Substitutions in a Minibinder Against a Plant Phosphotransfer Protein

The target was a histidine-containing phosphotransfer protein from flowering plants (Mesangiospermae): MEVGQMQRRLVDYTKSLFMEGFLDAQFLQLQQLQDESNPDFVVEVVSLFFDDSEKLLNDLTMALDQPNVDFKKVDAHVHQLKGSSSSIGAQRVKNACIAFRSFCEEQNIDATLRCLQQVKQEYYLVKNKLETMLRLEQQIVAAGGSIPMIELGF

The starting design was a 70-residue minibinder: MRRAFRRVLRKLRRYFEERNVPRKYQDVVFRYIFAVARAFELDGFDDDDFEEDLASVARRLLRLLERRAQ

Modelled complex:
């Protein structure tokens, strides 16, 4: 596959992630910060998001598995995941966290458990999508191409 | 400018001075933190959530940059 075709594939894939709501405009801000001085910035920040999110999801699972659930502790973990998701533009994960926090406020254990499963689902979906995007970028770089700038119409 | 944002920026500036963080890393952190702060404003974070979450983002990014410097 020639470099131009790889670049078109990446652009189309990335646009689909925005169209389907996996990513919002904050991710574009992240991409715009990558330059010659910080050539791996996007990969590194995305990797940090994966590590942090998986730790938080594990902490949430453990906190909700207690016989007497501490909803302040659960809310604190969800709050951190919401902030992390918002910072990278993971819109679906962020939105799932917002719903989760509402049920923490109500101390509704059954709804909170369902929200945890929804947040996990959305997280692993966007993780898979982001890993695919990064593989496409690596293929272009390996072929000597540059990563094209994504412009979204407003 | 939200007071919570100014508090985070002051803490970052102190941290950079104490650790002699290279200017190019300071610039990246500031640019990213401004972008995150804007996203938090659009999401309607209250002041306590804003400060706590923005500081947490900053700390995680700083750890990443410190590993690169080593």
């Amino acid at each position: 596959m020639e470099v131009g075709q790889m670049q078109r594939r990446l652009v189309d894939y990335t646009k689909s992630l925005f169209m389907e709501g996996f990513l919002d405009a904050q991710f574009l801000q992240l991409q715009q910060l990558q330059d010659e001085s910080n050539p791996d910035f996007v990969v590194e920040v995305v990797s940090l998001f994966f590590d942090d999110s998986e730790k938080l999801l594990n902490d949430l699972t453990m906190a909700l598995d207690q016989p007497n659930v501490d909803f302040k502790k659960v809310d604190a973990h969800v709050h951190q995941l919401k902030g992390s998701s918002s910072s990278i533009g993971a819109q679906r994960v962020k939105n799932a966290c917002i719903a989760f926090r509402s049920f923490c406020e109500e101390q509704n254990i059954d709804a909170t458990l369902r929200c945890l499963q929804q947040v996990k689902q959305e997280y692993y979906l966007v993780k898979n999508k982001l890993e695919t995007m990064l593989r496409l970028e690596q293929q272009i770089v390996a072929a000597g191409g540059s990563i094209p700038m994504i412009e979204l119409g407003f | 400018m939200r007071r919570a944002f100014r508090r985070v920026l002051r803490k970052l500036r102190r941290y950079f001075e104490e650790r002699n963080v290279p200017r190019k890393y300071q610039d990246v952190v500031f640019r990213y933190i401004f972008a995150v702060a804007r996203a938090f404003e659009l999401d309607g974070f209250d002041d306590d959530d804003f400060e706590e979450d923005l500081a947490s983002v900053a700390r995680r990014l700083l750890r990443l940059l410190e590993r690169r410097a080593q």

The site was mostly helical. On the target, a hydrophobic patch of Leu30, Leu33, Phe41, Val45 and Leu48 was bordered by acidic Asp35, Glu44 and Asp52, while His79, Gly83, Ser86, Ser87 and Lys94 offered small or polar side chains. The binder met this surface with its second and third helices and the loop between them. Every structure and every change in binding described here was predicted, not measured. Each round was compared with the parent, the best design up to that point.

The first round changed Tyr32 to Phe, Val36 to Ile and Asp43 to Asn, and the modelled variant looked like a far worse binder than the parent. It could not be placed reliably on the target. Phe lacked the hydroxyl for Tyr32's hydrogen bond to the target's Ser87 backbone, Ile added bulk beside that serine, and Asn could not keep Asp43's salt bridge to the target's Lys94. Any of these might have been responsible.

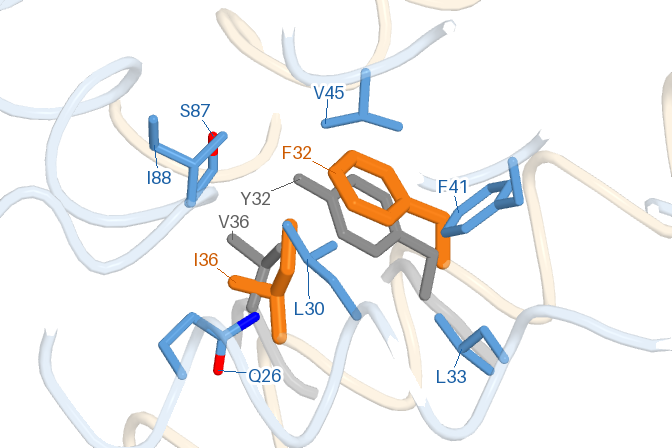
Tyr32 to Phe and Val36 to Ile near the target's Leu30, Leu33, Phe41 and Ser87, with old side chains gray, new ones orange and target residues blue. These views use one predicted model apiece and draw its polar contacts as dashes; only those that persist from model to model count as bonds in the text.

For the Arg60 to Tyr variant, predicted affinity declined, and the arrangement of the complex became uncertain. Arg60, in the third helix, had formed a salt bridge with the target's Asp52. A rigid, neutral ring could not replace that pairing and may also have fitted poorly.

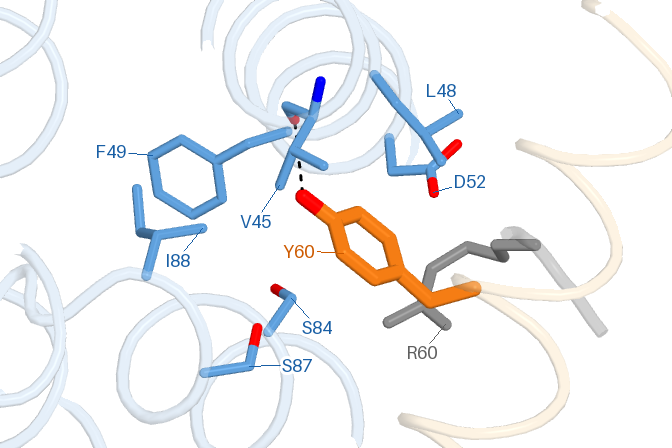
Arg60 to Tyr near the target's Leu48 and Asp52.

The Asp49 to Gly variant probably bound far less strongly, according to a prediction that gave no dependable complex. Asp49, in the third helix, had hydrogen-bonded to the target's His79 and paired with its Arg101. Removing the carboxylate plausibly cost an anchor at this basic edge of the site.

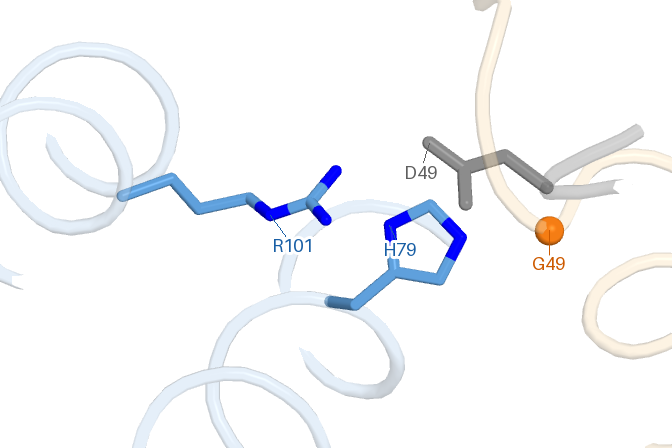
Asp49 to Gly with the target's His79 and Arg101.

Following Ala35 to Tyr, Val36 to Ala and Arg60 to Leu, computed binding was essentially unaltered, and the parent was kept. Tyr35 reached the target's Gln29 and Leu33, whereas Ala36 lost contact with its Ser87. Leu60 exchanged the salt bridge to the target's Asp52 for hydrophobic packing on its Leu48. Gains and losses may have cancelled, but that bridge appeared dispensable in this combination.

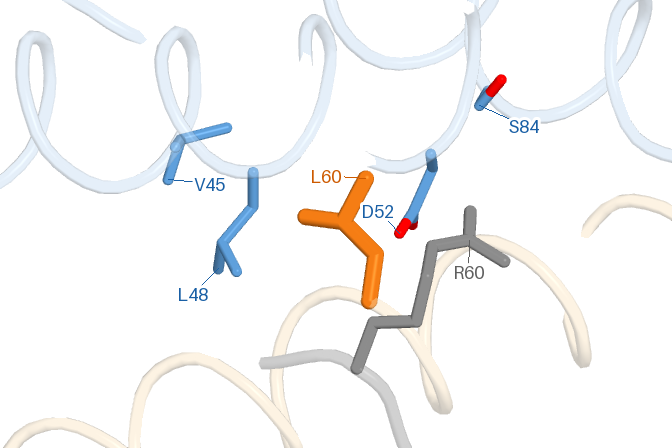
Arg60 to Leu with the target's Leu48 and Asp52.

With Arg31 changed to Met, Ala39 to Leu and Asp53 to Glu, the model looked like a far worse binder and had no well-defined position. Met could not reproduce Arg31's salt bridge to the target's Asp35. The other substitutions enlarged side chains that already touched the target's Gln26 and His79, respectively, so crowding was also possible.

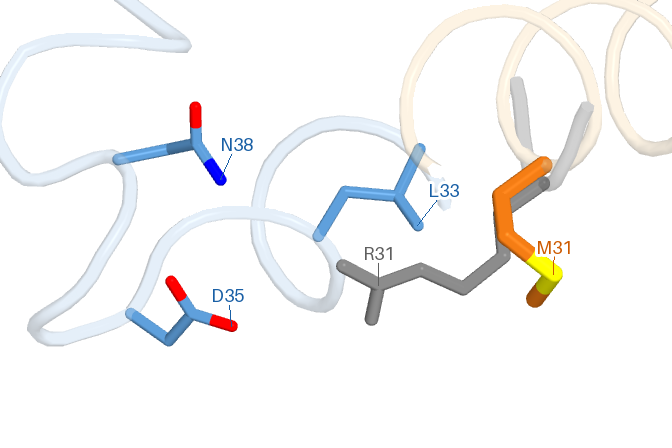
Arg31 to Met, overlaid on the parent's pose, near the target's Leu33 and Asp35.

For Ala35 to Gly, predicted affinity fell sharply, with no trustworthy placement. Ala35 had only grazed the target's Gln26 and Gln29, so lost contacts explained little. Glycine makes a backbone more flexible and may have loosened the second helix, which carried much of the interface.

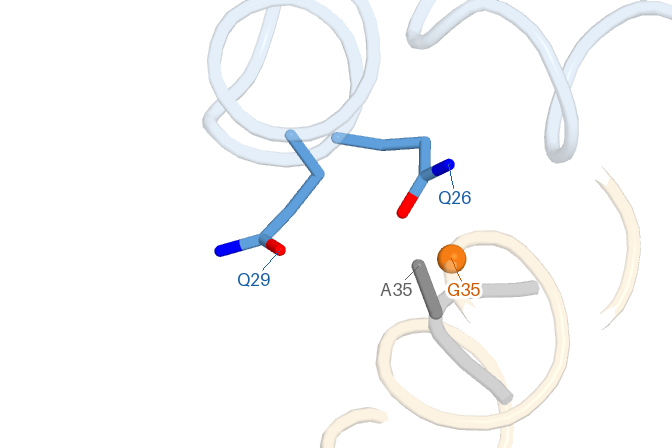
Ala35 to Gly beside the target's Gln26 and Gln29.

The Asp53 to Gly variant was expected to bind more strongly and became the parent. Asp53, in the third helix, had packed against and hydrogen-bonded to the target's His79, which Gly53 hardly reached. The binder gained a backbone hydrogen bond between Asp49 and that histidine, and its Arg63 paired with the target's Asp52, although Arg31 lost its salt bridge. Removing a side chain may have let the helix settle more favorably.

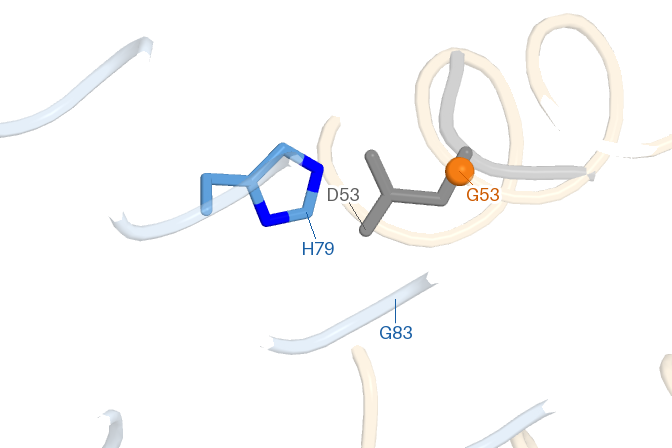
Asp53 to Gly near the target's His79 and Gly83.

Following Arg31 to Lys, Tyr32 to Phe and Phe45 to Tyr, predicted binding was greatly reduced. Lys31 still lay against the target's Leu33. Phe32, however, lost the hydrogen bond to the target's Ser87 and the packing on its Leu30, Phe41 and Val45. In the loop, Tyr45 kept the target's Lys82 but left its His79 and Gly83. Both ends of the interface seemed less well seated.

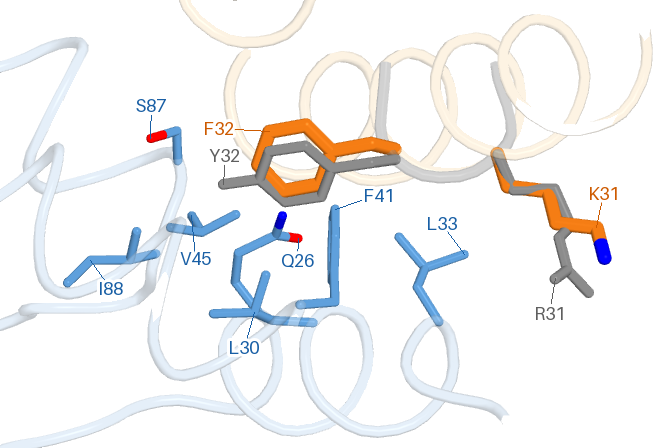
Tyr32 to Phe and Arg31 to Lys near the target's Leu30, Leu33, Phe41 and Ser87.

The variant combining Arg31 to Lys, Tyr32 to Phe and Ala35 to Leu looked like a worse binder in the model. Lys31 stayed on the target's Leu33, Phe32 retained its hydrophobic neighbors, and Leu35 added packing on the target's Gln29 and Leu33 and a backbone hydrogen bond with its Gln26. The hydrogen bond from position 32 was again missing, making the lost hydroxyl a suspect, though it was never tested alone.

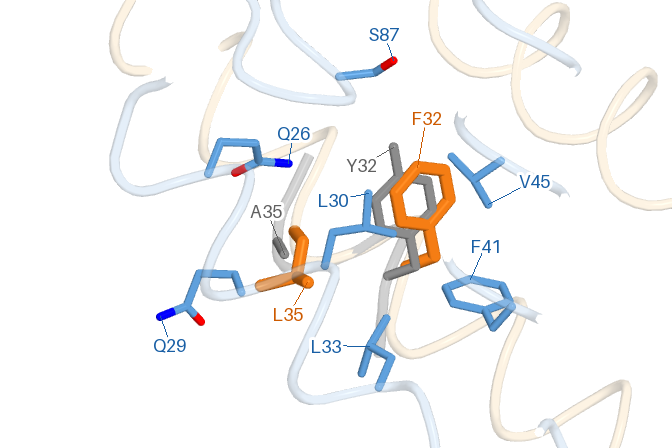
Tyr32 to Phe and Ala35 to Leu near the target's Gln26, Gln29, Leu33 and Phe41.

For Glu18 to Arg, computed affinity declined. Neither side chain at this position in the first helix made lasting contact with the target, so the interface did not explain the result. Reversing the charge may have disturbed the already arginine-rich binder itself.

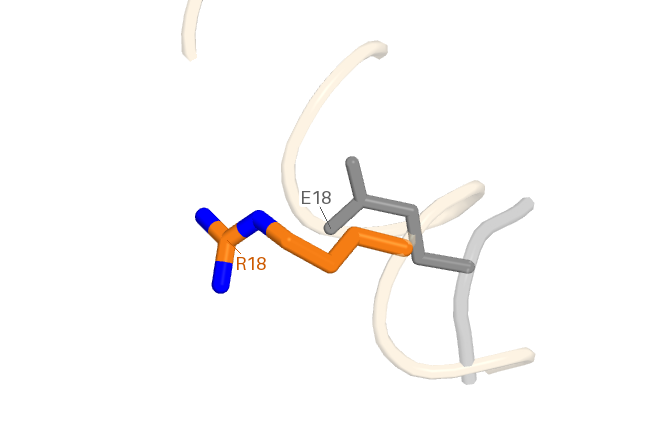
Glu18 to Arg, with no target residue near enough to be drawn.

The variant with Ala39 changed to Asn, Phe40 to Tyr and Asp49 to Ile was predicted to bind much less strongly, and its pose was unresolved. Ala39 had rested on the target's Gln26, and Phe40 on its Gly83 and Ser86. Ile49 removed the carboxylate that paired with the target's Arg101, echoing Asp49 to Gly, although the blame could not be assigned to it alone.

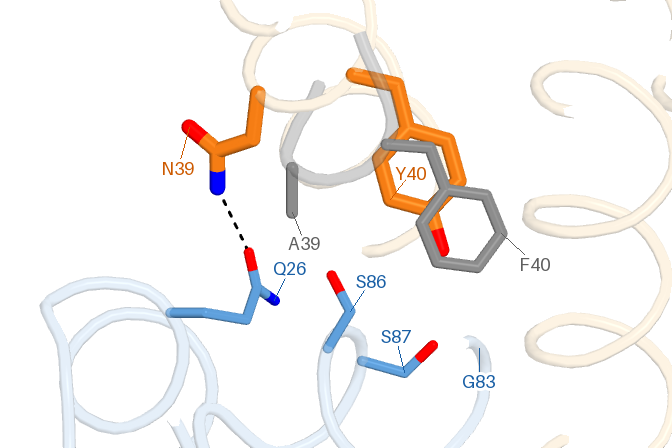
Phe40 to Tyr and Ala39 to Asn near the target's Gln26, Gly83 and Ser86.

Following Phe40 to Tyr, Phe45 to Tyr and Leu61 to Phe, predicted binding was enhanced, and this variant became the parent. Leu61 had scarcely reached the target's Val45, but the larger Phe61 covered its Glu44, Val45 and Leu48. Tyr40 kept only the target's Gly83, and Tyr45 only its His79. The binder shifted, so that Arg31 regained its salt bridge and hydrogen-bonded to the target's Leu33 backbone, while Tyr32 lost its hydrogen bond. Better burial of the hydrophobic patch probably helped, but the substitutions were tested together.

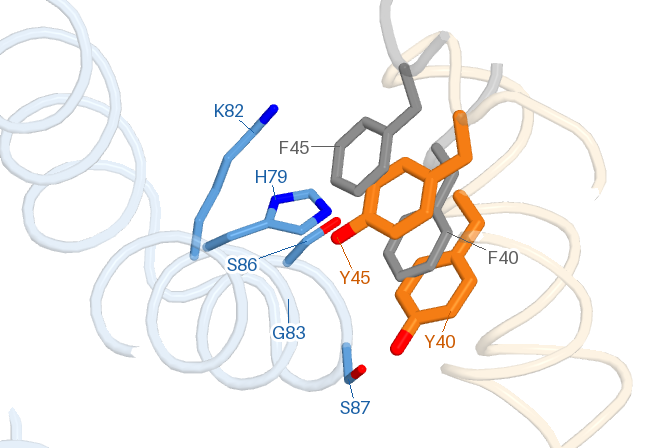
Phe45 to Tyr and Phe40 to Tyr near the target's His79, Lys82, Gly83 and Ser86.

Returning Tyr40 to Phe gave what looked, in the model, like a far worse binder. Phe40 recovered contact with the target's Ser86, yet the binder's Arg31 lost its hydrogen bond and Phe61 left the target's Glu44. Tyr40 therefore mattered in this parent. It had no evident hydrogen bond to the target, so its hydroxyl may have acted indirectly, by favoring the shifted pose.

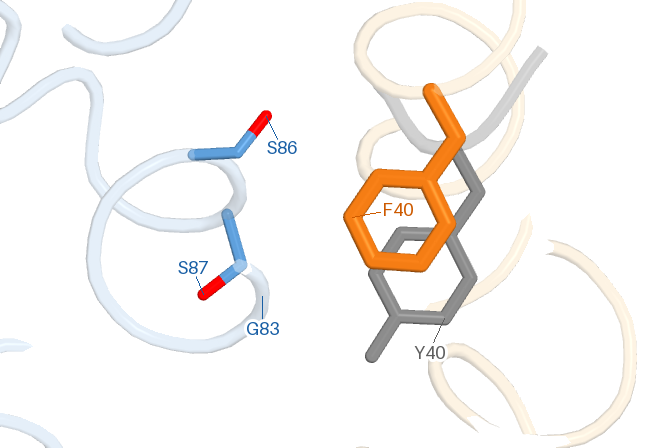
Tyr40 to Phe with the target's Gly83, Ser86 and Ser87.

For the variant changing Arg31 to Trp, Tyr40 to Met and Asp43 to Ser, predicted affinity dropped steeply, and no convincing complex emerged. Trp and Ser could not keep the salt bridges to the target's Asp35 and Lys94, while Met removed the ring lying over its Gly83. Their separate costs were unknown.

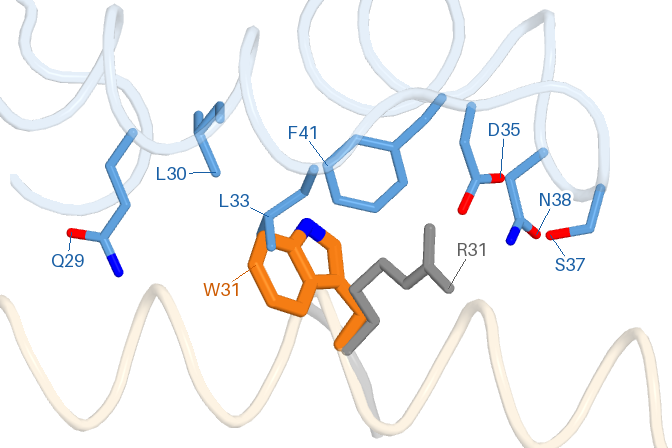
Arg31 to Trp, overlaid on the parent's pose, near the target's Leu33, Asp35 and Phe41.

The Ala39 to Arg variant was expected to bind far less strongly and could not be positioned with confidence. Ala39's methyl group had packed directly against the target's Gln26. There was probably too little room for a long, charged side chain, consistent with the poor predictions for combinations containing Leu39 or Asn39.

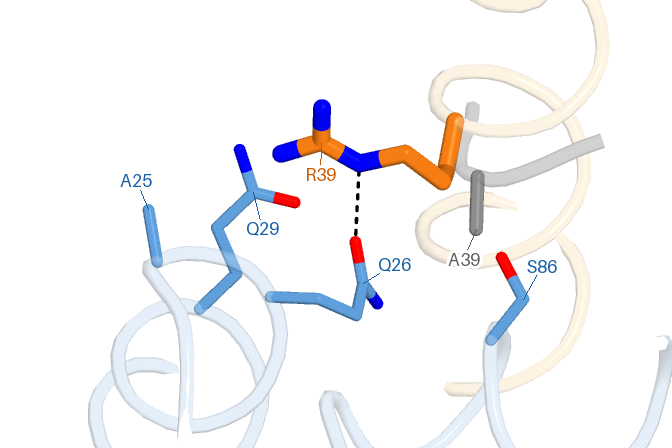
Ala39 to Arg near the target's Gln26, Gln29 and Ser86.

Following Arg31 to Leu, Tyr32 to Val and Tyr45 to His, modelled binding was greatly reduced, leaving the pose in doubt. Leu31 could not pair with the target's Asp35, Val32 was probably too short to span its Leu30, Phe41 and Val45, and His45 offered a smaller ring to its His79.

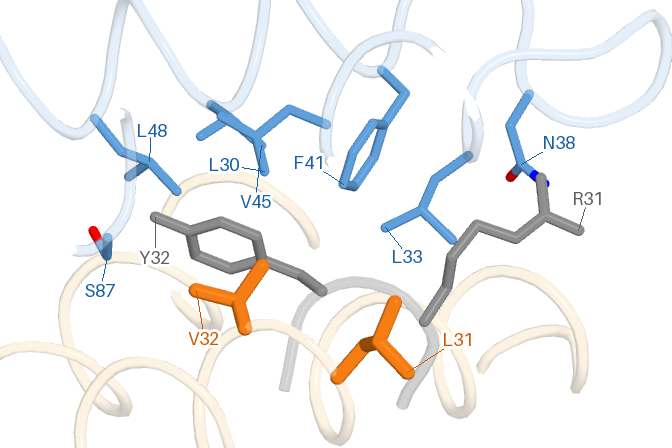
Arg31 to Leu and Tyr32 to Val near the target's Leu30, Leu33, Phe41 and Val45.

The Arg31 to Asn variant looked like a far worse binder in the prediction. Asn31 still touched the target's Leu33 but lost the hydrogen bond to its backbone, the packing on the target's Phe41 and the salt bridge to its Asp35. This single substitution suggested that the position needed length, positive charge or both.

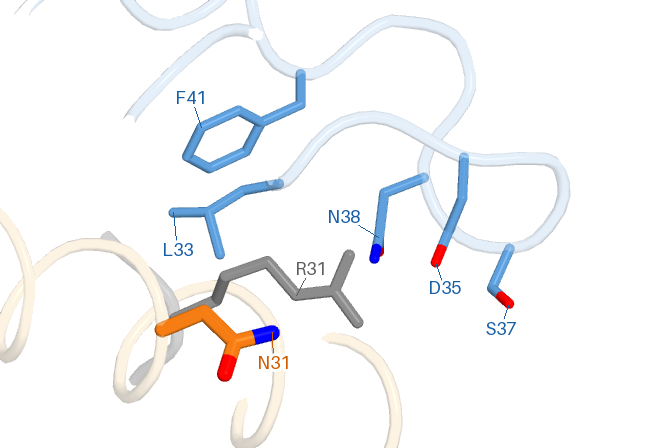
Arg31 to Asn with the target's Leu33, Asp35 and Phe41.

For Ala39 to Asn, Tyr40 to His and Arg60 to Asn together, computed affinity declined sharply, without a reliable pose. Asn39 enlarged the side chain facing the target's Gln26, His40 replaced the ring over its Gly83, and Asn60 gave up the charge opposite its Asp52. Single substitutions had already suggested that all these positions were sensitive.

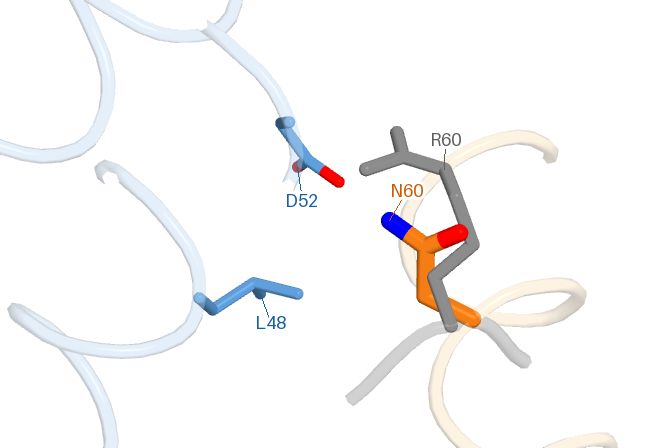
Arg60 to Asn, overlaid on the parent's pose, near the target's Leu48 and Asp52.

The Arg31 to Lys variant was predicted to bind more strongly and was carried forward. Long and positively charged like arginine, Lys31 preserved the packing, the hydrogen bond to the target's Leu33 backbone and the salt bridge to its Asp35. The binder's Arg68 came to rest on the target's Glu44, while Ala39 and Tyr40 lost their packing contacts, changes that did not clearly explain the gain. Lys31 had fared poorly earlier, but in another parent and always alongside Phe32.

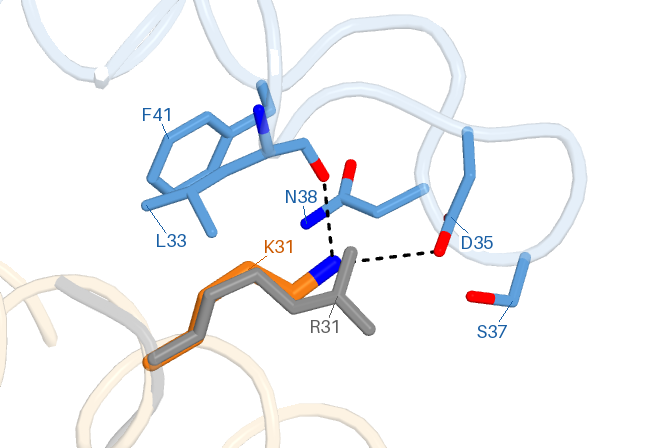
Arg31 to Lys with the target's Leu33, Asp35 and Phe41.

This variant was the best overall, with a confidently modelled interface and far better predicted binding than the starting design. It carried Arg31 to Lys, Phe40 to Tyr, Phe45 to Tyr, Asp53 to Gly and Leu61 to Phe: MRRAFRRVLRKLRRYFEERNVPRKYQDVVFKYIFAVARAYELDGYDDDDFEEGLASVARRFLRLLERRAQ

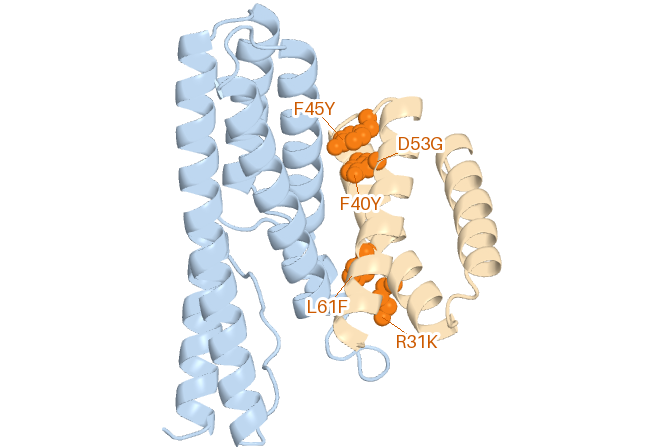
The final complex, with the target pale blue, the binder pale orange and side chains that differ from the start as orange spheres.

The predictions favored a binder that covered the target's hydrophobic patch with Tyr32 and Phe61, supported by Val28 and Leu64, and matched the charges around it. They favored a long, positive side chain at binder position 31, preferably Lys, facing the target's Asp35, and aspartates at 43 and 49, facing its Lys94 and His79. The binder's Arg60 and Arg67 paired with the target's Asp52 and Asp51, although Leu60 was tolerated in one combination. Tyr was preferred at binder position 40 in the shifted pose, with Tyr45 against the target's His79, and small residues suited 39 and 53. The predictions argued against glycine at 35 or 49, bulk at 39, a short, neutral residue at 31, tyrosine at 60 and arginine at 18. Every combination that replaced Tyr32 also fared worse, though the support for that residue, as for Asp43, Tyr45 and Phe61, came only from grouped substitutions.